Mutating a nanobody against a Bacillus cereus group PqqD family protein

The site on this PqqD family protein from the Bacillus cereus group posed a problem of mixed chemistry. Its helices and strands carried oily side chains among acidic and polar ones. Burying oily groups is generally favorable, but polar groups stripped of water need new partners.

Target sequence: MIILYRINENVISTEVDGNTVLLDTKKSLYFSLDSLGKEIWTYLIEGKDIEQIRDQIYQSYEVDFDTVSKDVQSFCQALDSNGLIIREK

Starting nanobody (VHH) sequence: QVQLQESGGGLVQAGGSLRLSCAASGNISEIKYAGWYRQAPGKERELVAGIGSLGRTDYADSVKGRFTISRDNAKNTVYLQMNSLKPEDTAVYYCAVRDENLARGGSRYNYWGQGTQVTVSS

In silico complex, binder last:
């Protein structure tokens, strides 16, 4: 099953002291990302689905596939649960 | 709650080595990102080394090639191996940890340790 997200239109990204921060402009909430989160966020903006994101990161790191798959899924679930991305139907 | 306990600090001669440990205990999830910071008297706290998801590391230029950060997720412990120590490395070293994929607000870390003194004499 392909899982595709789109960025919530109310969310913008910015850099604060070298950290990427997502701002929900409607709720006035903001969240900081780590380096992996920033990388995943970039691919989400490009329109990649979860499997594409997982594969892209897997190619870039010396880490086993199951670990990458879990970390990508967990990060996207955190974004979704906080309303920063929206799952396409 | 979560407590971070640093250990392994102390007095060492220039050129020597120390290994710092930061053990996380309490109600903590998996460590997602961790860092070592240091603060010398009269100076601002600075990042020394960080280690993130999938093992990506980051080092201050002043410690590259001398310090190595690592972690053991089974023990919820982060390490800093410090080799070829110099008097300018003298500082209180702090451990900081994130156990969430997203941190609310601008803060990079959820928890901070109390610090351990490292003193390098000539």

All structures and effects on binding were computed, and none was tested by experiment. Numbering is sequential along each chain and follows no antibody scheme. Each design was made from the best one so far, called the current lead.

1. The first design put leucine in place of Arg108 in CDR3, the binder's third recognition loop. The arginine's contacts were unknown, since the starting nanobody had no reliable docked position. The predicted outcome was a large gain in binding, and this became the current lead. Leu108 rested against target Asn19 and Asp34, suggesting that a compact, uncharged side chain fitted there better than a long, charged one.

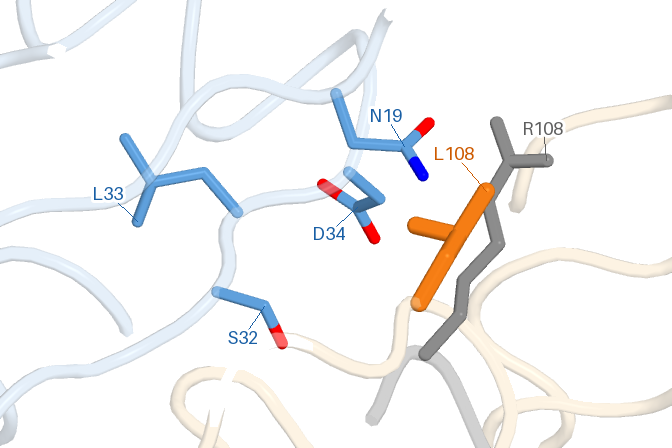
Leucine (orange) in place of binder Arg108 (gray), with target Asn19, Ser32, Leu33 and Asp34 in blue. Throughout, dashed lines are the polar contacts of just the one model drawn; the text follows the consensus of the predictions, so the two can differ.

2. Next came histidine in place of binder Ser107, whose backbone hydrogen-bonded to target Ser32. With histidine present, predicted binding fell, and serine stayed. His107 only grazed Ser32, and although contacts formed elsewhere, binder Arg98 lost its hydrogen bonds to target Ser32, as did binder Arg56 its bond to target Ser60. The larger ring probably shifted the loop.

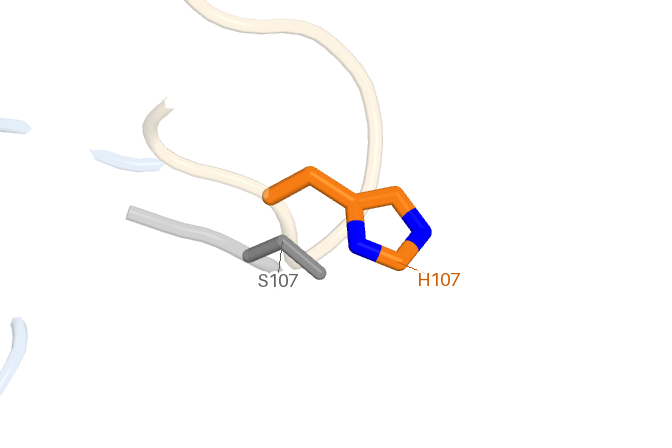
Histidine in place of binder Ser107, with no target residue near enough to draw.

3. This design had asparagine in place of binder Gly105, which formed backbone-to-backbone hydrogen bonds with target strand residues Tyr30 and Ser32. Predicted affinity worsened sharply, and glycine was kept. The variant could not be placed reliably on the target. Glycine reaches backbone angles that most residues find costly and takes up little room, and the pairing may have needed either property.

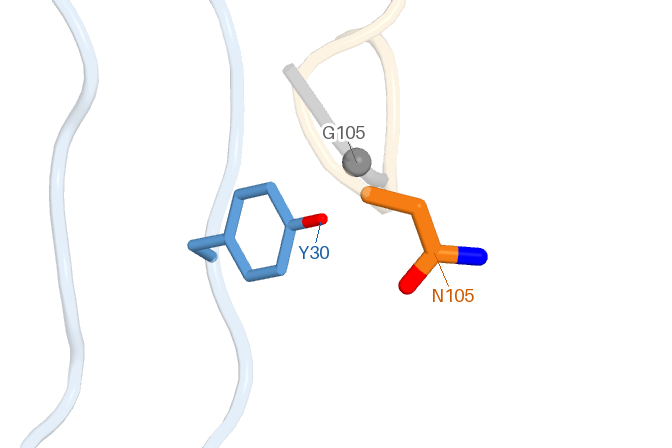
Asparagine in place of binder Gly105, beside target Tyr30.

4. Phenylalanine went in place of binder Leu102, which nestled among target Phe31, Phe75, Ala78, Leu79 and Asn82. This variant's modeled binding was far weaker than that of the current lead, so it was dropped. No convincing complex emerged. Both side chains are hydrophobic, so the rigid ring was probably the wrong size or shape for this mostly oily pocket.

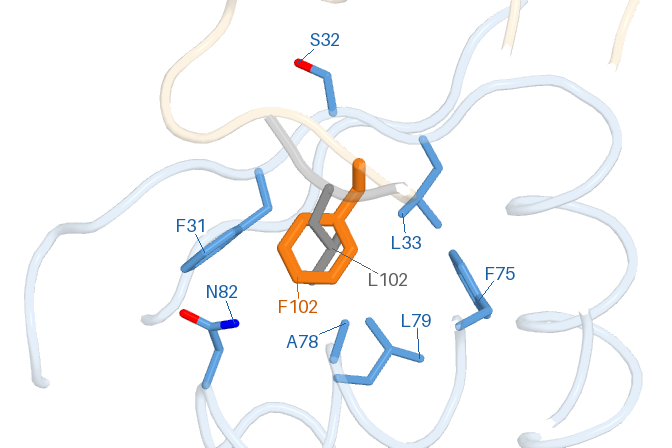
Phenylalanine in place of binder Leu102, with target residues including Phe31, Phe75, Ala78, Leu79 and Asn82.

5. Two binder mutations came together: aspartate in place of Arg56 in CDR2, and histidine in place of Arg104. Arg56 hydrogen-bonded to the backbone of target Ser60 and leaned on Tyr61, while Arg104 touched target Leu29 and Phe31. The computed outcome was a large loss of binding, and neither mutation was kept. Docking became uncertain. A short, negative aspartate near target Glu39 might have been repelled, but the histidine could also have been responsible.

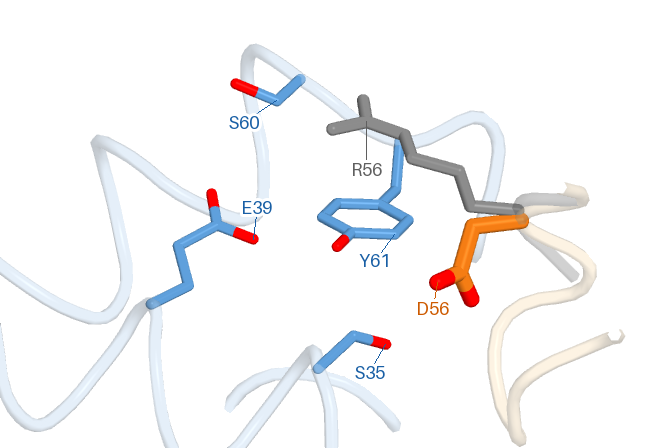
Aspartate in place of binder Arg56, overlaid on the earlier design's pose, with target Ser35, Glu39, Ser60 and Tyr61.

6. In CDR1, tryptophan went in place of binder Tyr33, which lay against target Asp34. With tryptophan there, predicted binding fell steeply, and tyrosine stayed. The model gave no dependable arrangement of the two proteins. The broader double ring may have crowded this part of the interface.

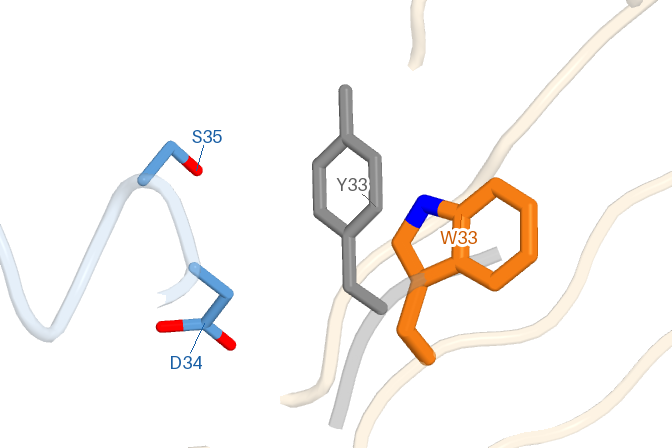
Tryptophan in place of binder Tyr33, with target Asp34 and Ser35.

7. This design combined proline in place of binder Tyr33 with phenylalanine in place of binder Leu54. The tyrosine touched target Asp34, and the CDR2 leucine touched target Leu36, Tyr61 and Val63. Expected affinity worsened greatly, and the current lead stood. No trustworthy bound structure resulted. Proline could have distorted CDR1, or phenylalanine could have overfilled the hydrophobic patch, and these effects could not be separated.

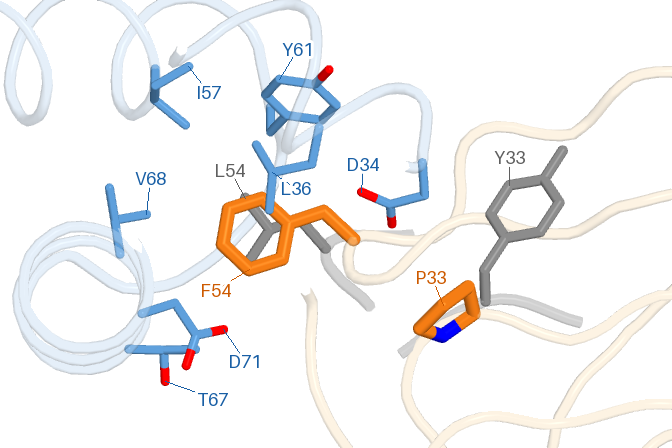
Proline in place of binder Tyr33 and phenylalanine in place of binder Leu54, with target residues including Asp34, Leu36 and Tyr61.

8. The binder next received tryptophan in place of Asn101 and proline in place of Arg104. Asn101 hydrogen-bonded to target Ser74 and touched Phe75, while Arg104 lay on target Leu29 and Phe31. This variant's predicted binding was stronger than that of the current lead, and both mutations were carried forward. Trp101 kept the hydrogen bond and spread across target Leu36, Asp71, Ser74, Phe75 and Ala78, whereas Pro104 only brushed target Tyr30 and Phe31. A close approach of like charges between binder Glu30 and target Asp71 disappeared, as did a salt bridge from binder Arg98 to target Asp34. Tryptophan's broad ring and hydrogen-bond donor plausibly suited this partly polar helical surface, though proline may also have helped by stiffening the loop.

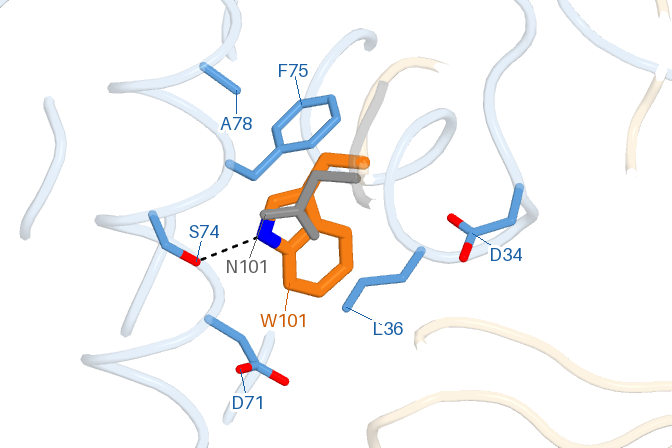
Tryptophan in place of binder Asn101, with target Asp34, Leu36, Asp71, Ser74, Phe75 and Ala78.

9. Phenylalanine in place of binder Leu54 returned, now with asparagine in place of binder Leu102. Leu54 contacted target Leu36, Tyr61, Val63, Val68 and Asp71, and Leu102 contacted target Phe31, Ala78, Leu79 and Asn82. The modeled outcome was a large loss of binding, so both leucines remained. The complex was poorly defined. Burying a polar amide in an oily pocket was probably costly, but phenylalanine, never tested alone at position 54, may have contributed.

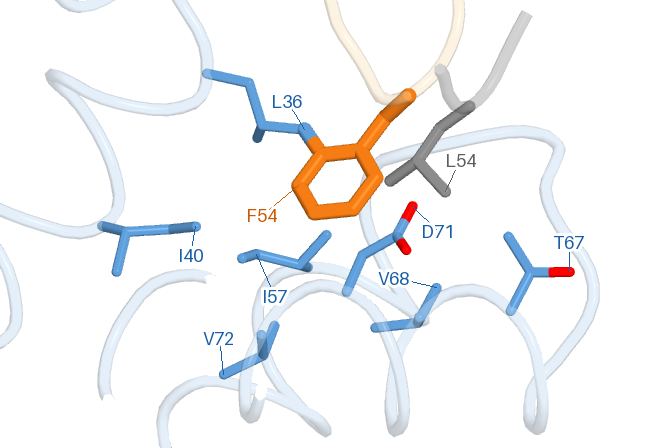
Phenylalanine in place of binder Leu54, with target residues including Leu36, Ile57, Val68 and Asp71.

10. Leucine went in place of binder Ala103, whose backbone hydrogen-bonded to that of target Ser32. With leucine present, predicted binding rose, and this became the current lead. The backbone bond persisted and no new contact appeared, so the contacts did not explain the gain.

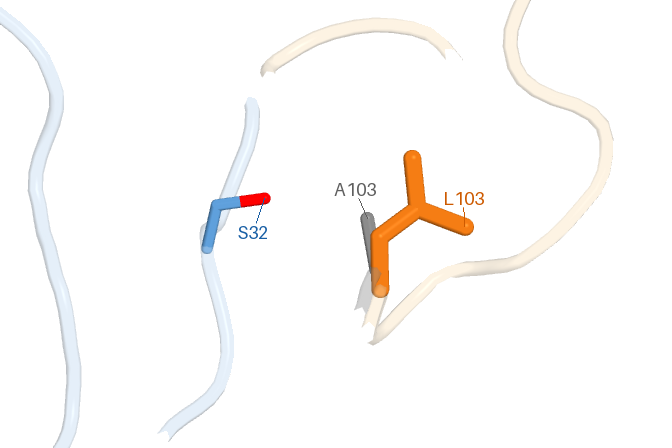
Leucine in place of binder Ala103, beside target Ser32.

11. This design put asparagine in place of binder Arg98, which hydrogen-bonded to the backbone and side chain of target Ser32 and lay along Leu33 and Asp34. Computed affinity worsened severely, and arginine was retained. Asn98 made no lasting target contact, presumably because it was too short. The backbone of binder Gly106 gained a hydrogen bond to target Ser32, while binder Arg56 lost its bond to target Tyr61.

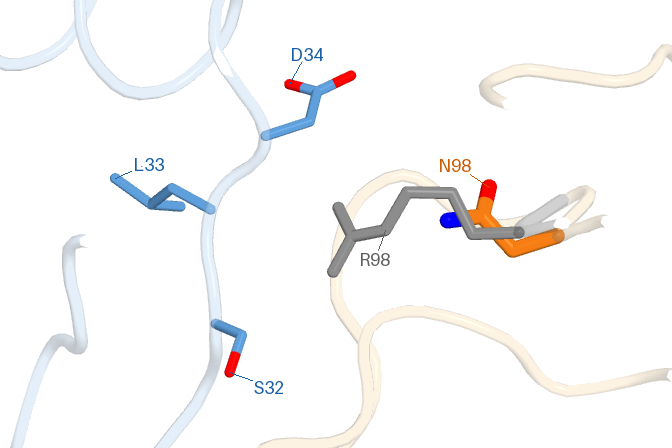
Asparagine in place of binder Arg98, with target Ser32, Leu33 and Asp34.

12. The next binder mutations were asparagine in place of Asp58 and arginine in place of Glu100. Neither original residue touched the target consistently. This variant's expected binding was stronger than that of the current lead, and both mutations were kept. The new residues also lacked steady contacts, leaving no direct explanation. Making the binder more positive may have favored its approach to the site's acidic groups.

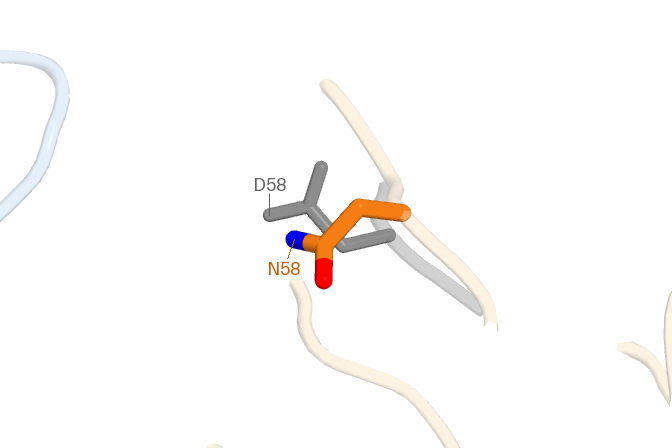
Asparagine in place of binder Asp58, with no target residue near enough to draw.

13. Serine went in place of binder Tyr33, and tyrosine in place of binder Trp101. Tyr33 touched target Asp34, while Trp101 covered the helical surface around target Phe75. The predicted outcome was a loss of binding, and neither mutation was adopted. Ser33 hydrogen-bonded to target Asp34 and Tyr101 to target Asp71, but the smaller ring missed target Leu36 and Ala78. Binder Ser53 also switched its hydrogen bond from target Asp71 to Asp34. The new bonds apparently did not repay the lost contacts, though neither mutation could be blamed alone.

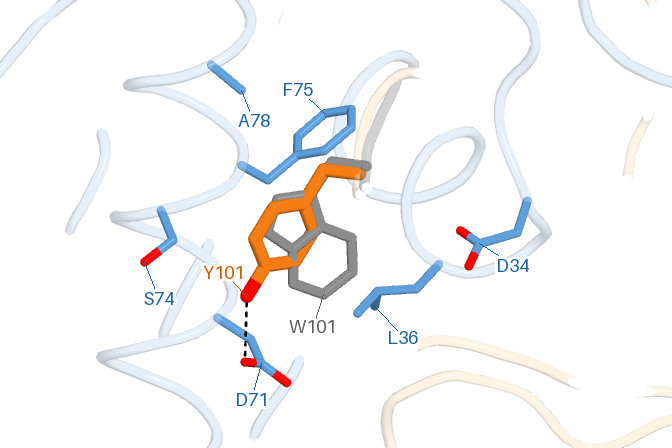
Tyrosine in place of binder Trp101, with target Asp34, Leu36, Asp71, Ser74, Phe75 and Ala78.

14. This design had aspartate in place of binder Leu108, which rested on target Asp34. With aspartate there, modeled binding fell sharply, and leucine stayed. Asp108 hydrogen-bonded to target Asn19 but gave up the Asp34 contact, and binder Gly105 lost its backbone bond with target Ser32. Repulsion between the aspartates was plausible, yet arginine had also fared poorly here, suggesting a preference for nonpolar packing over either charge.

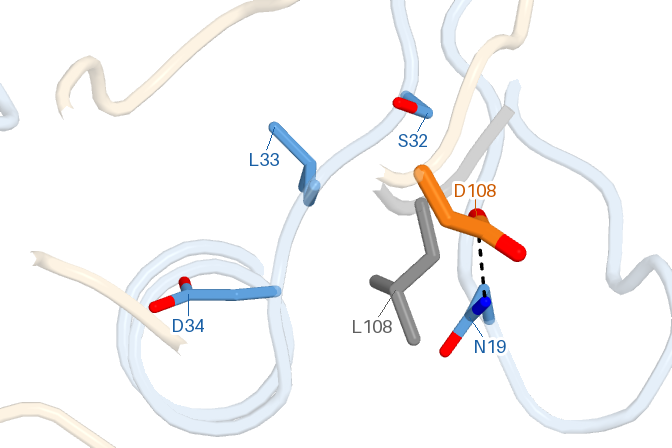
Aspartate in place of binder Leu108, with target Asn19, Ser32, Leu33 and Asp34.

15. Histidine in place of binder Arg56 was paired with glutamine in place of binder Leu103. Arg56 by now formed a salt bridge with target Glu39 and hydrogen-bonded to Ser60 and Tyr61, while Leu103 paired its backbone with target Ser32. Predicted affinity worsened, and the current lead was unchanged. His56 still touched target Tyr61 and gained a hydrogen bond to Ser35, but lacked arginine's polar links. Gln103 kept the backbone pairing, making position 56 the likelier, though unproven, cause.

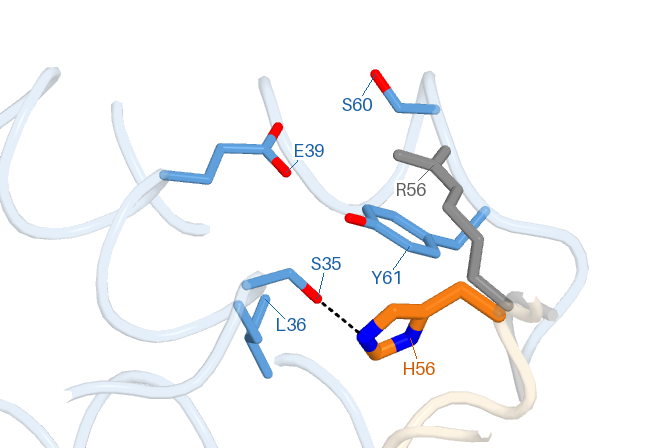
Histidine in place of binder Arg56, with target Ser35, Leu36, Glu39, Ser60 and Tyr61.

16. Glycine went in place of binder Pro104, and leucine in place of binder Gly105. The proline sat against target Phe31, and Gly105 bonded to the backbone of target Tyr30 and Ser32. This variant's computed binding was far weaker than that of the current lead, and it was discarded. Its position on the target was unresolved. As in design 3, a side chain at position 105 may have disrupted the pairing, although removing proline could also have loosened the loop.

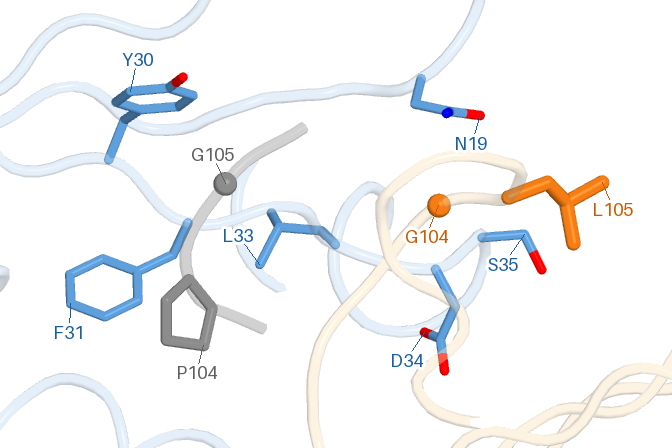
Glycine in place of binder Pro104 and leucine in place of binder Gly105, overlaid on the earlier design's pose, with target residues including Asn19, Tyr30 and Phe31.

Design 12 was the best overall, with far stronger predicted binding than the start and a confidently modeled interface. It carried the new residues Asn58, Arg100, Trp101, Leu103, Pro104 and Leu108.

Final sequence: QVQLQESGGGLVQAGGSLRLSCAASGNISEIKYAGWYRQAPGKERELVAGIGSLGRTNYADSVKGRFTISRDNAKNTVYLQMNSLKPEDTAVYYCAVRDRWLLPGGSLYNYWGQGTQVTVSS

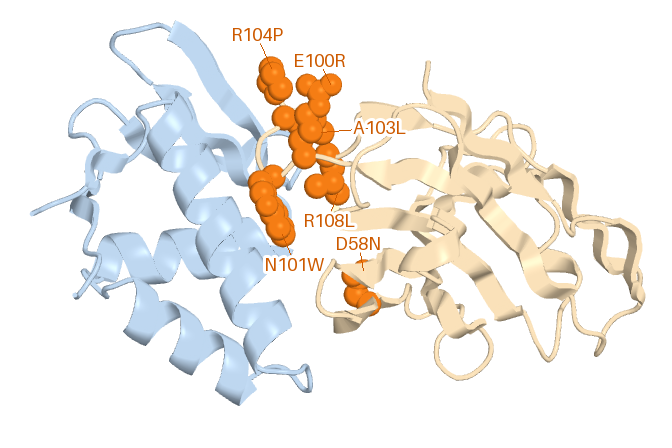
The whole final complex, with the target pale blue, the binder pale orange and side chains that differ from the start as orange spheres.

The predictions favored a binder whose CDR3 backbone paired with the target strand at Tyr30 and Ser32, with glycine at binder position 105, a small serine at 107 and a long arginine at 98. Against the helices, they favored closely fitted hydrophobic side chains: tryptophan at binder position 101 and leucines at 54 and 102. Binder Tyr33 and Leu108 covered target Asp34, while binder Arg56 reached target Glu39, Ser60 and Tyr61. Leucine at 103 and a less acidic pair at 58 and 100 were also favored, for less certain reasons.

The changes to avoid, according to the same predictions, were a side chain at binder position 105, a charge at 108, a short residue at 98 and extra bulk at 33, 102 or 107. Phenylalanine at 54 and replacements for Arg56 or Trp101 also looked unfavorable, although they were only tested alongside other mutations.